# Mutating a nanobody against a ubiquitin-like domain

The target is a ubiquitin-like domain-containing protein from Jimgerdemannia flammicorona, possibly just one domain of it: MSAANGQDDEKLRDNKFNPSPDDISIKFRLLDGNVTSLVFKKSTTLTLVYDKLDRGFNSGGAIYTLSRLIDKEEYDDLTDRDEETLEELGIREGSELIMVKSP

The starting binder is a 119-residue nanobody: QVQLVESGGGLVQAGGSLRLSCAASGSIISISTFGWYRQAPGKQRELVATIRALGSTNYADSVKGRFTISRDNAKNTVYLQMNSLKPEDTAVYYCRHYAGSRPSRPAYWGQGTQVTVSS

Backbone model:
């Protein structure tokens, strides 16, 4: 039997063209050792990622760098790439970034 | 191309204050991150303060609470207010603009300004 419910609105939404591929979830290991996940659009620049971290996840205001986890113990330093997008950096769904306090 | 002009360095007694300025041209400061670095003789250049495009700031432990980085987007200028100066703060101070991605990005640095803190 045909059931008229609210799911028809979902089938007509234009956002189905680009809802999941544009949003990526990134895991962050914070300076305090805690881990959190944040969602960004892949077009987000690293500058805006830093802004998000600085406003909500760096209460001590310490200078830090971001490194991308490549392998179990291998990291790729993202310093000096502030104006690249997450997509340009190769950061994708499930990537892990680590905040490392600068000396 | 970006040009950075630093000023405000000099000789100051311990406990004193100085304000450094970094005037930028050829760049839109409102979308850029800036940093102040310093280099003492025989030491590596170290980052002491950063200010990001949306205004958040970070400091090295050695200067936190004494130094304040700020920006005036209308004047395209970044400042470093240095208070409670110590002889250990003696160094050449450099302003750096963070632009573009590696390896196509040249480092944009000022010429440096000498800060000397006498005991």
């Amino acid at each position: 039997m045909s059931a008229a419910n609210g799911q028809d609105d979902e089938k007509l939404r234009d956002n189905k063209f680009n809802p999941s591929p544009d949003d990526i979830s990134i895991k962050f290991r914070l300076l305090d050792g805690n881990v959190t996940s944040l969602v960004f659009k892949k077009s987000t620049t690293l500058t805006l990622v830093y802004d998000k971290l600085d406003r909500g996840f760096n209460s001590g205001g310490a200078i830090y760098t971001l490194s991308r986890l490549i392998d179990k113990e291998e990291y790729d330093d993202l310093t000096d790439r502030d104006e690249e997008t997450l997509e340009e950096l190769g950061i994708r769904e499930g990537s892990e970034l680590i905040m490392v306090k600068s000396p | 191309q970006v040009q950075l002009v630093e000023s405000g360095g000099g000789l100051v007694q311990a406990g004193g204050s100085l304000r450094l300025s970094c005037a930028a041209s050829g760049s839109i400061i409102s979308i850029s991150t800036f940093g102040w670095y310093r280099q003492a003789p025989g030491k590596q250049r170290e980052l002491v303060a950063t200010i990001r495009a949306l205004g958040s700031t970070n400091y090295a432990d050695s200067v936190k609470g004494r130094f304040t980085i700020s920006r005036d987007n209308a004047k395209n200028t970044v400042y470093l207010q240095m208070n409670s100066l110590k002889p250990e703060d003696t160094a050449v101070y450099y302003c750096r603009h963070y632009a573009g991605s590696r390896p196509s990005r040249p480092a944009y640095w000022g010429q440096g300004t000498q800060v000397t803190v006498s005991s």

The site on the target includes a helical face (T47, Y50, D51, D54, R55), a stretch from G60 to Y64, nearby K101, and an acidic loop from D80 to E83. Numbering is sequential along each chain, not by an antibody scheme. Every structure and binding outcome here is predicted; nothing was measured.

Each mutant is built from, and compared with, the best design so far, called the baseline. Mutations always refer to the binder.

## N58D/Y59K/G100A

In CDR2, N58 rests against target A62 and I63, and Y59 forms backbone hydrogen bonds with target G61 and I63. G100, in CDR3, grazes the acidic loop.

Predicted binding is sharply reduced, and no reliable complex emerges. Two new charges beside the backbone pairing may disturb it, but the three effects cannot be separated.

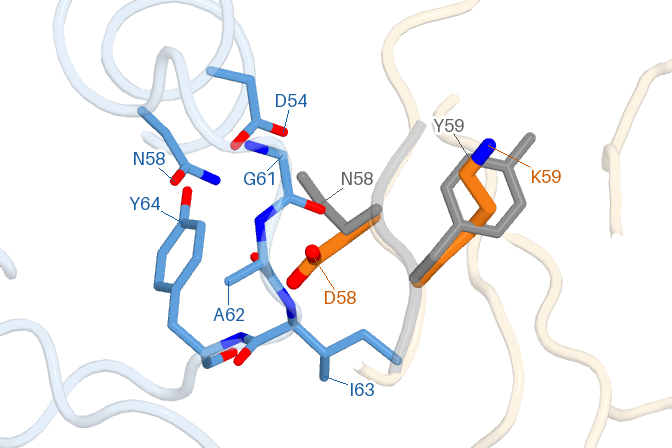
N58D/Y59K laid onto the baseline pose near target G61, A62 and I63, with old side chains gray, new ones orange and target residues blue. These views use one predicted model apiece and draw its polar contacts as dashes; the description keeps to bonds found in a majority of the models.

## R52Y/T57S/S101R

R52 lies against target Y50 and forms salt bridges with target D54 and D82. T57 only brushes target G61, and S101 target D80 and E84.

This mutant ranks lower. It docks differently: Y52 touches target D54 and hydrogen-bonds to the target's N58 and G61–A62 backbone, while S57 has no lasting contact. R101 takes over target Y50 and the D54 salt bridge, apparently without compensating for the original arrangement.

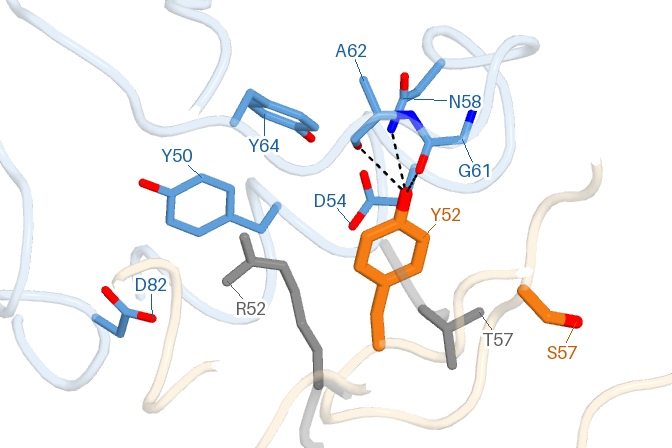
R52Y/T57S with target Y50, D54, N58, G61 and A62.

## L54F/Y59P/R105K

L54 touches target L48 and D51, and its backbone hydrogen-bonds to target R55. Y59 pairs with the target backbone, and R105 forms a salt bridge with target D80.

The combination is predicted to be strongly deleterious, leaving the pose uncertain. Proline lacks a backbone NH and could break the pairing at 59, though either other mutation may contribute.

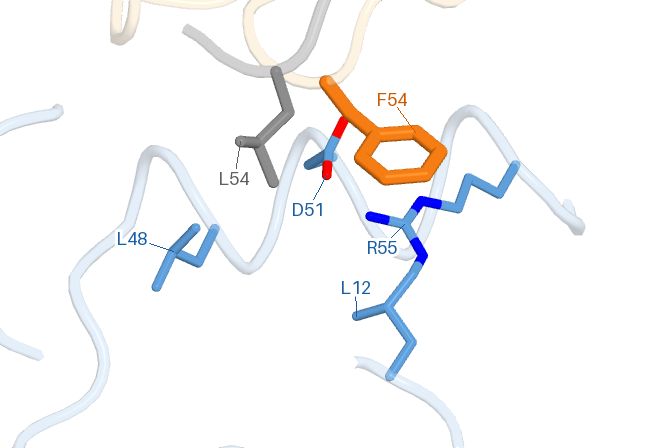
L54F with target L48, D51 and R55.

## A53D/Y98W/S101A

All three residues are marginal: A53 skims target T47, while Y98 and S101 skim the acidic loop.

The mutant ranks far lower, with no dependable docking. Such faint contacts do not explain the loss, although an added aspartate may be unwelcome near an acidic surface.

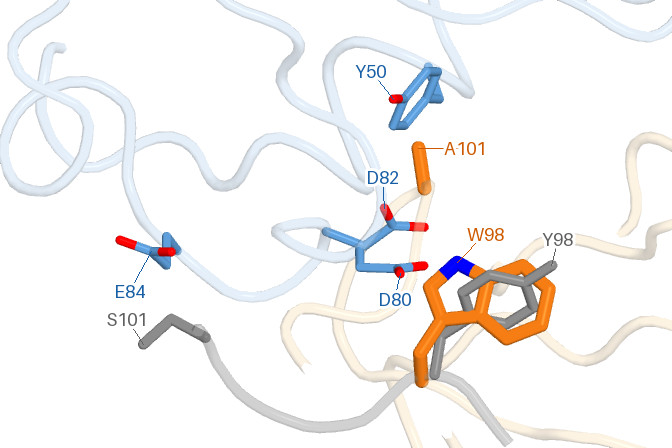
S101A/Y98W laid onto the baseline pose near target D80, D82 and E84.

## R52G/L54I/N58Q

R52 supplies salt bridges to target D54 and D82, L54 sits on the target helix, and N58 meets target A62 and I63.

Predicted binding is greatly reduced, and the binder cannot be placed with confidence. Losing the arginine side chain is a plausible cause, but it is not isolated here.

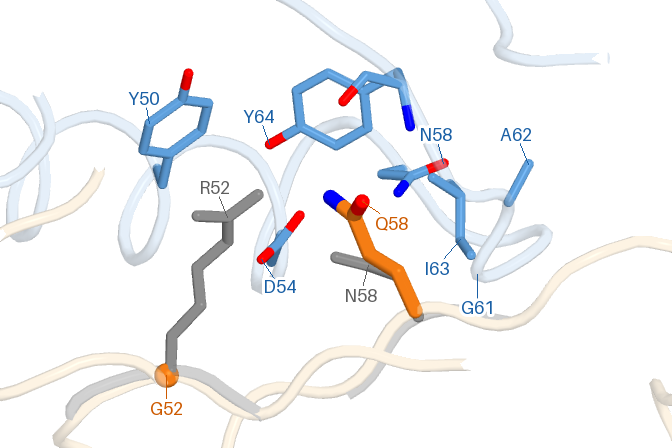
N58Q/R52G laid onto the baseline pose near target Y50, D54, A62 and I63.

## N58R/Y59F/Y98Q

N58 and Y59 run alongside target G61–I63, and Y98 has only fleeting contact with target D80 and E83.

The ranking is much lower, without a trustworthy pose. Phenylalanine can make the same backbone bonds as tyrosine, so the long arginine at 58 is a likelier suspect.

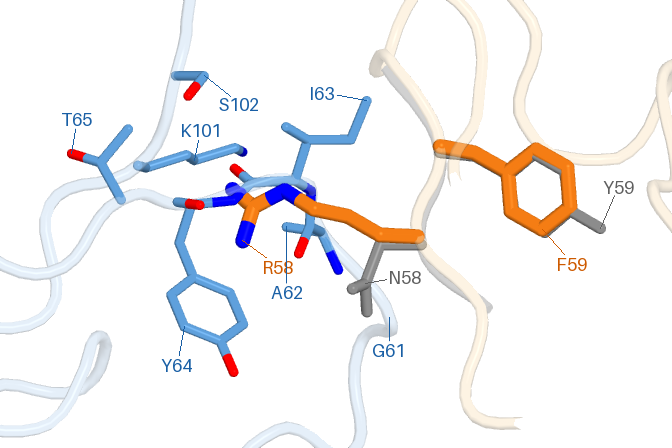
N58R/Y59F laid onto the baseline pose near target G61–Y64.

## N58Y

This mutation changes only the asparagine lying against target A62 and I63.

It is predicted to be highly deleterious, and no convincing complex forms. Position 58 alone can therefore undo the modelled interface, probably because a large side chain has little room where the two backbones approach.

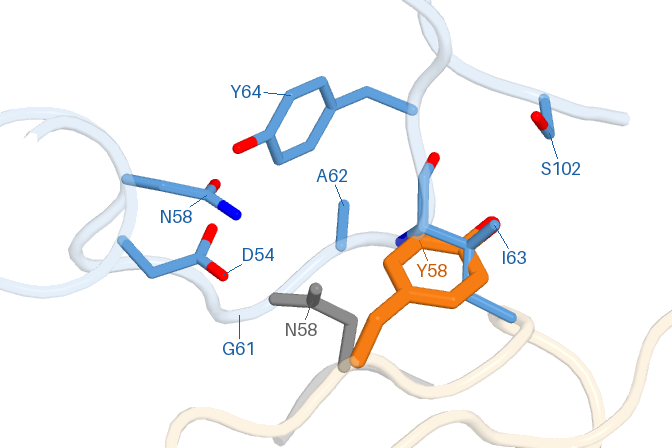
N58Y laid onto the baseline pose near target D54, A62 and I63.

## S56T

S56, in CDR2, touches target D54 and hydrogen-bonds to it.

Predicted binding is greatly improved, and S56T enters the baseline. T56 keeps the hydrogen bond and also contacts target R55. Elsewhere, L54 reaches target T47, while the bonds from S32 to target E83 and from R52 to target D82 disappear. Threonine retains the hydroxyl and adds a methyl group, which likely fits the helix surface more snugly.

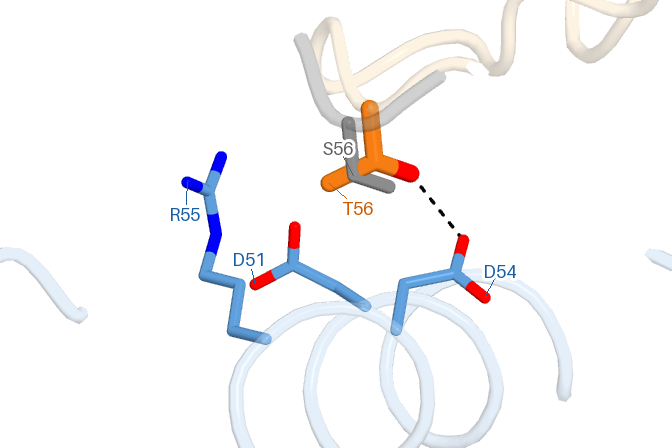
S56T with target D51, D54 and R55.

## S101W

In the new baseline, S101 pairs its backbone with target D80, touches target R81 and hydrogen-bonds to target E84.

The mutation is predicted to be roughly neutral and is not kept. W101 has no persistent target contact, while binder N58 gains hydrogen bonds to target D54 and the target's own N58. The serine's contacts seem dispensable, or are offset by these gains.

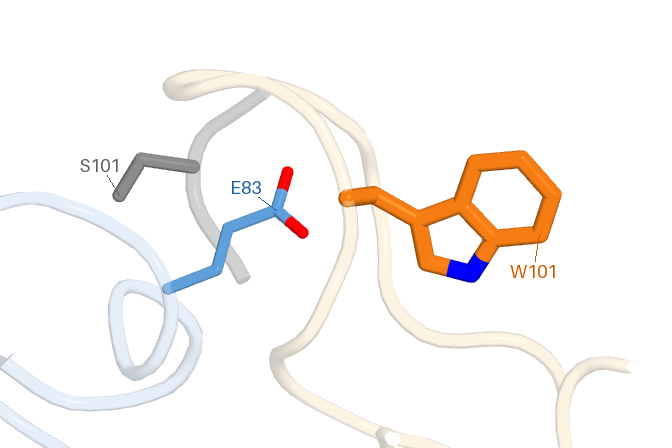
S101W near target E83, with the old binder laid onto the new pose.

## R52Q

R52 now leans on target Y50 and has a salt bridge with target D54.

With this single change, the design ranks far lower and its pose becomes unreliable. Glutamine can hydrogen-bond but is shorter and uncharged, suggesting that arginine's reach and positive charge matter here.

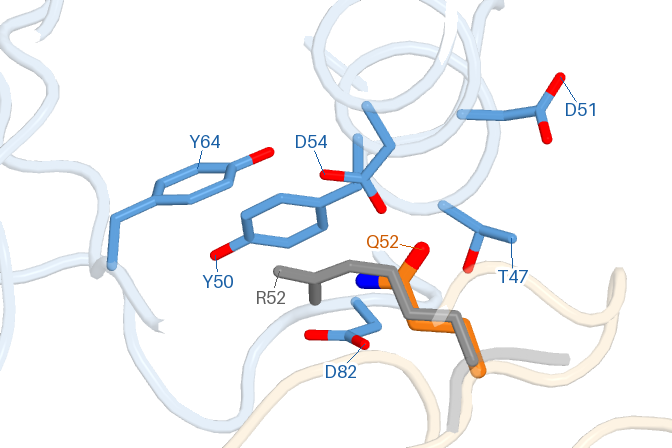
R52Q laid onto the baseline pose near target Y50, D54 and D82.

## N58I/G100S/S101M

N58 contacts target G61–I63, G100 skirts the acidic loop, and S101 bonds to target D80 and E84.

Predicted binding is heavily reduced, with no well-defined complex. Since 101 tolerated tryptophan, suspicion falls on branched isoleucine crowding position 58, or on the loss of glycine at 100.

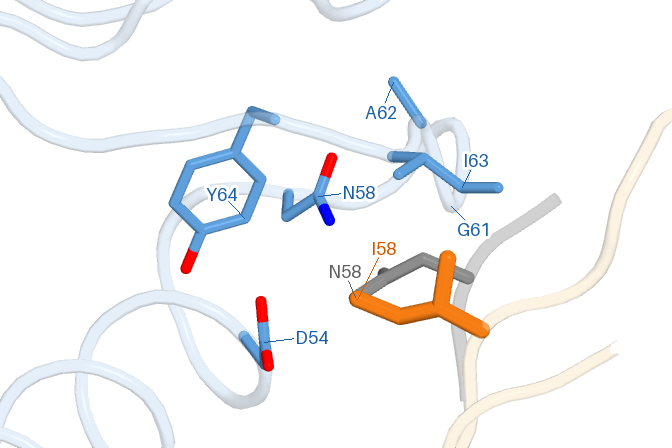
N58I with target G61, A62 and I63.

## T33Y/L54D/G100K

T33, in CDR1, hydrogen-bonds to target D82. L54 contacts target T47, D51 and R55, and G100 lies at the acidic loop's edge.

Together these are predicted to be severely deleterious, and docking is uncertain. D54 in the binder would put a negative charge beside target D51, though the two bulkier substitutions could also clash.

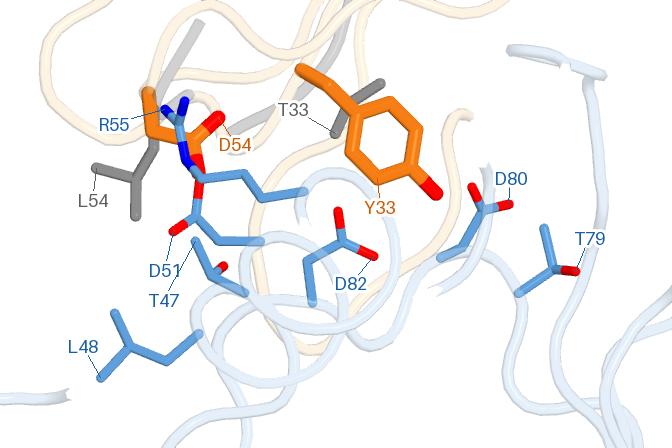
T33Y/L54D laid onto the baseline pose near target T47, D51, R55 and D82.

## A53P/N58G/A99G

A53 is in faint contact with target T47, as is A99 with target E83. N58 lies along target G61–I63.

This mutant ranks higher, and all three mutations are carried forward. P53 settles against target T47, G58 only grazes its former neighbours, and G99 has no stable contact. L54 loses target T47, Y98 loses a contact with target D80, and Y59 loses its bond to target I63 but keeps G61.

Proline may stiffen CDR2, and glycine may relieve crowding at 58, consistent with the poor results for every other replacement there. Neither can be credited individually.

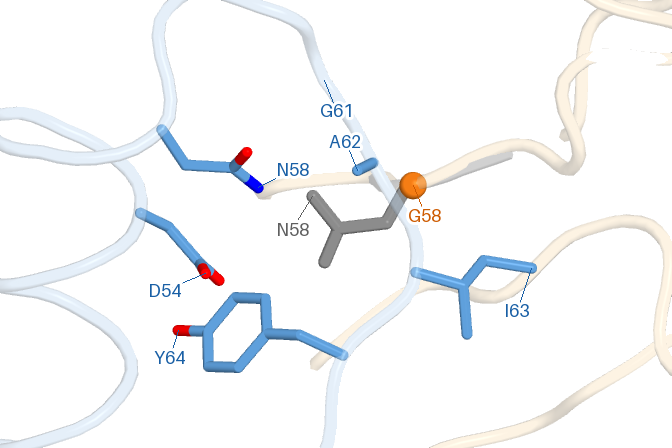
N58G with target G61, A62 and I63.

## S32I/Y98L/S101T

S32 now has no regular target contact, and Y98 just brushes target D80. S101 still bonds to target D80 and E84.

Predicted binding is improved, so this becomes the baseline. The new side chains do little directly: I32 has no steady partner, and L98 and T101 only skim the acidic loop. However, G99 gains backbone hydrogen bonds with target D80 and R81, and R52 sits closer against target D54. The bonds from T33 to target D82 and from R96 to target D80 are lost. The benefit may come indirectly, from a repositioned CDR3.

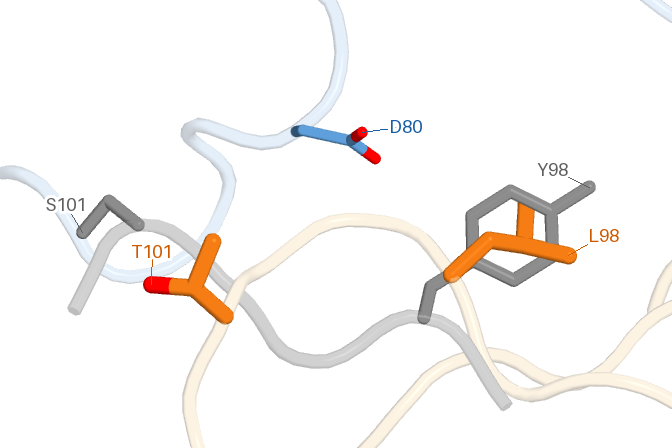
S101T/Y98L near target D80, with the old binder laid onto the new pose.

## L54I/T57P/Y59G

L54 contacts target D51 and R55, T57 is barely within reach of target G61, and Y59 pairs with the G61 backbone.

The design ranks much lower, and no credible pose is found. Proline at 57 and glycine at 59 could distort the pairing segment, and isoleucine may fit the helix less well than leucine.

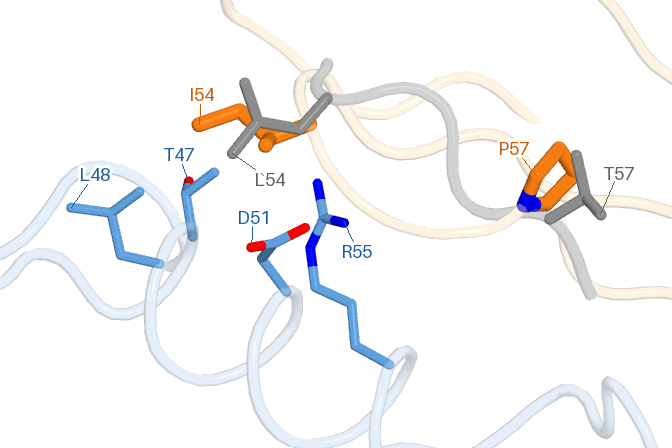
L54I/T57P with target T47, D51 and R55.

## R52Q/Y59W/G99P

R52 holds target Y50 and D54, Y59 bonds to target G61, and the G99 backbone bonds to target D80–D82.

Predicted binding is drastically reduced, with the complex poorly defined. R52Q was enough to do this on an earlier baseline, so little can be concluded about the other two, though proline would remove the backbone NH at 99.

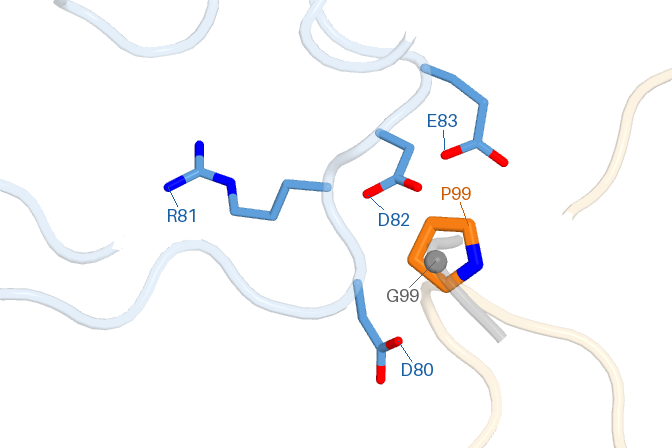
G99P laid onto the baseline pose near target D80–E83.

## What this target wants from a binder

The best design carries S32I/A53P/S56T/N58G/Y98L/A99G/S101T. It ranks far higher than the start and has a confidently predicted interface.

Its sequence is: QVQLVESGGGLVQAGGSLRLSCAASGSIISIITFGWYRQAPGKQRELVATIRPLGTTGYADSVKGRFTISRDNAKNTVYLQMNSLKPEDTAVYYCRHLGGTRPSRPAYWGQGTQVTVSS

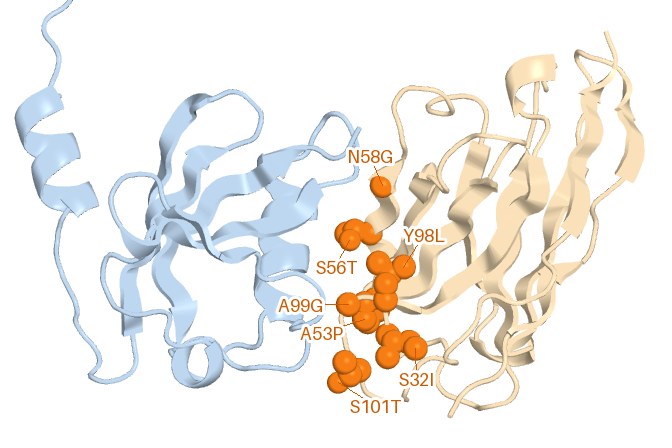
The final complex, target pale blue and binder pale orange, with side chains that differ from the start as orange spheres.

The predictions favor an interface centred on CDR2 against the target helix. Single mutations give the firmest guidance: arginine at 52 for target Y50 and D54, threonine at 56 for target D54 and R55, and no bulky ring at 58, where the best design has glycine. P53 and L54 add nonpolar contact with target T47 and D51.

Around this core, binder Y59 pairs with the target G61 backbone, L47 and T50 cover target I63, and D61 forms a salt bridge with target K101. At the acidic loop, the models favor an available backbone at G99 and a positive charge at 105 for target D80. Position 101 appears tolerant.

The predictions argue against removing R52 or enlarging residue 58. Replacing L54, Y59 or G100 also always accompanied large predicted losses, but only in combinations, so those warnings are less certain.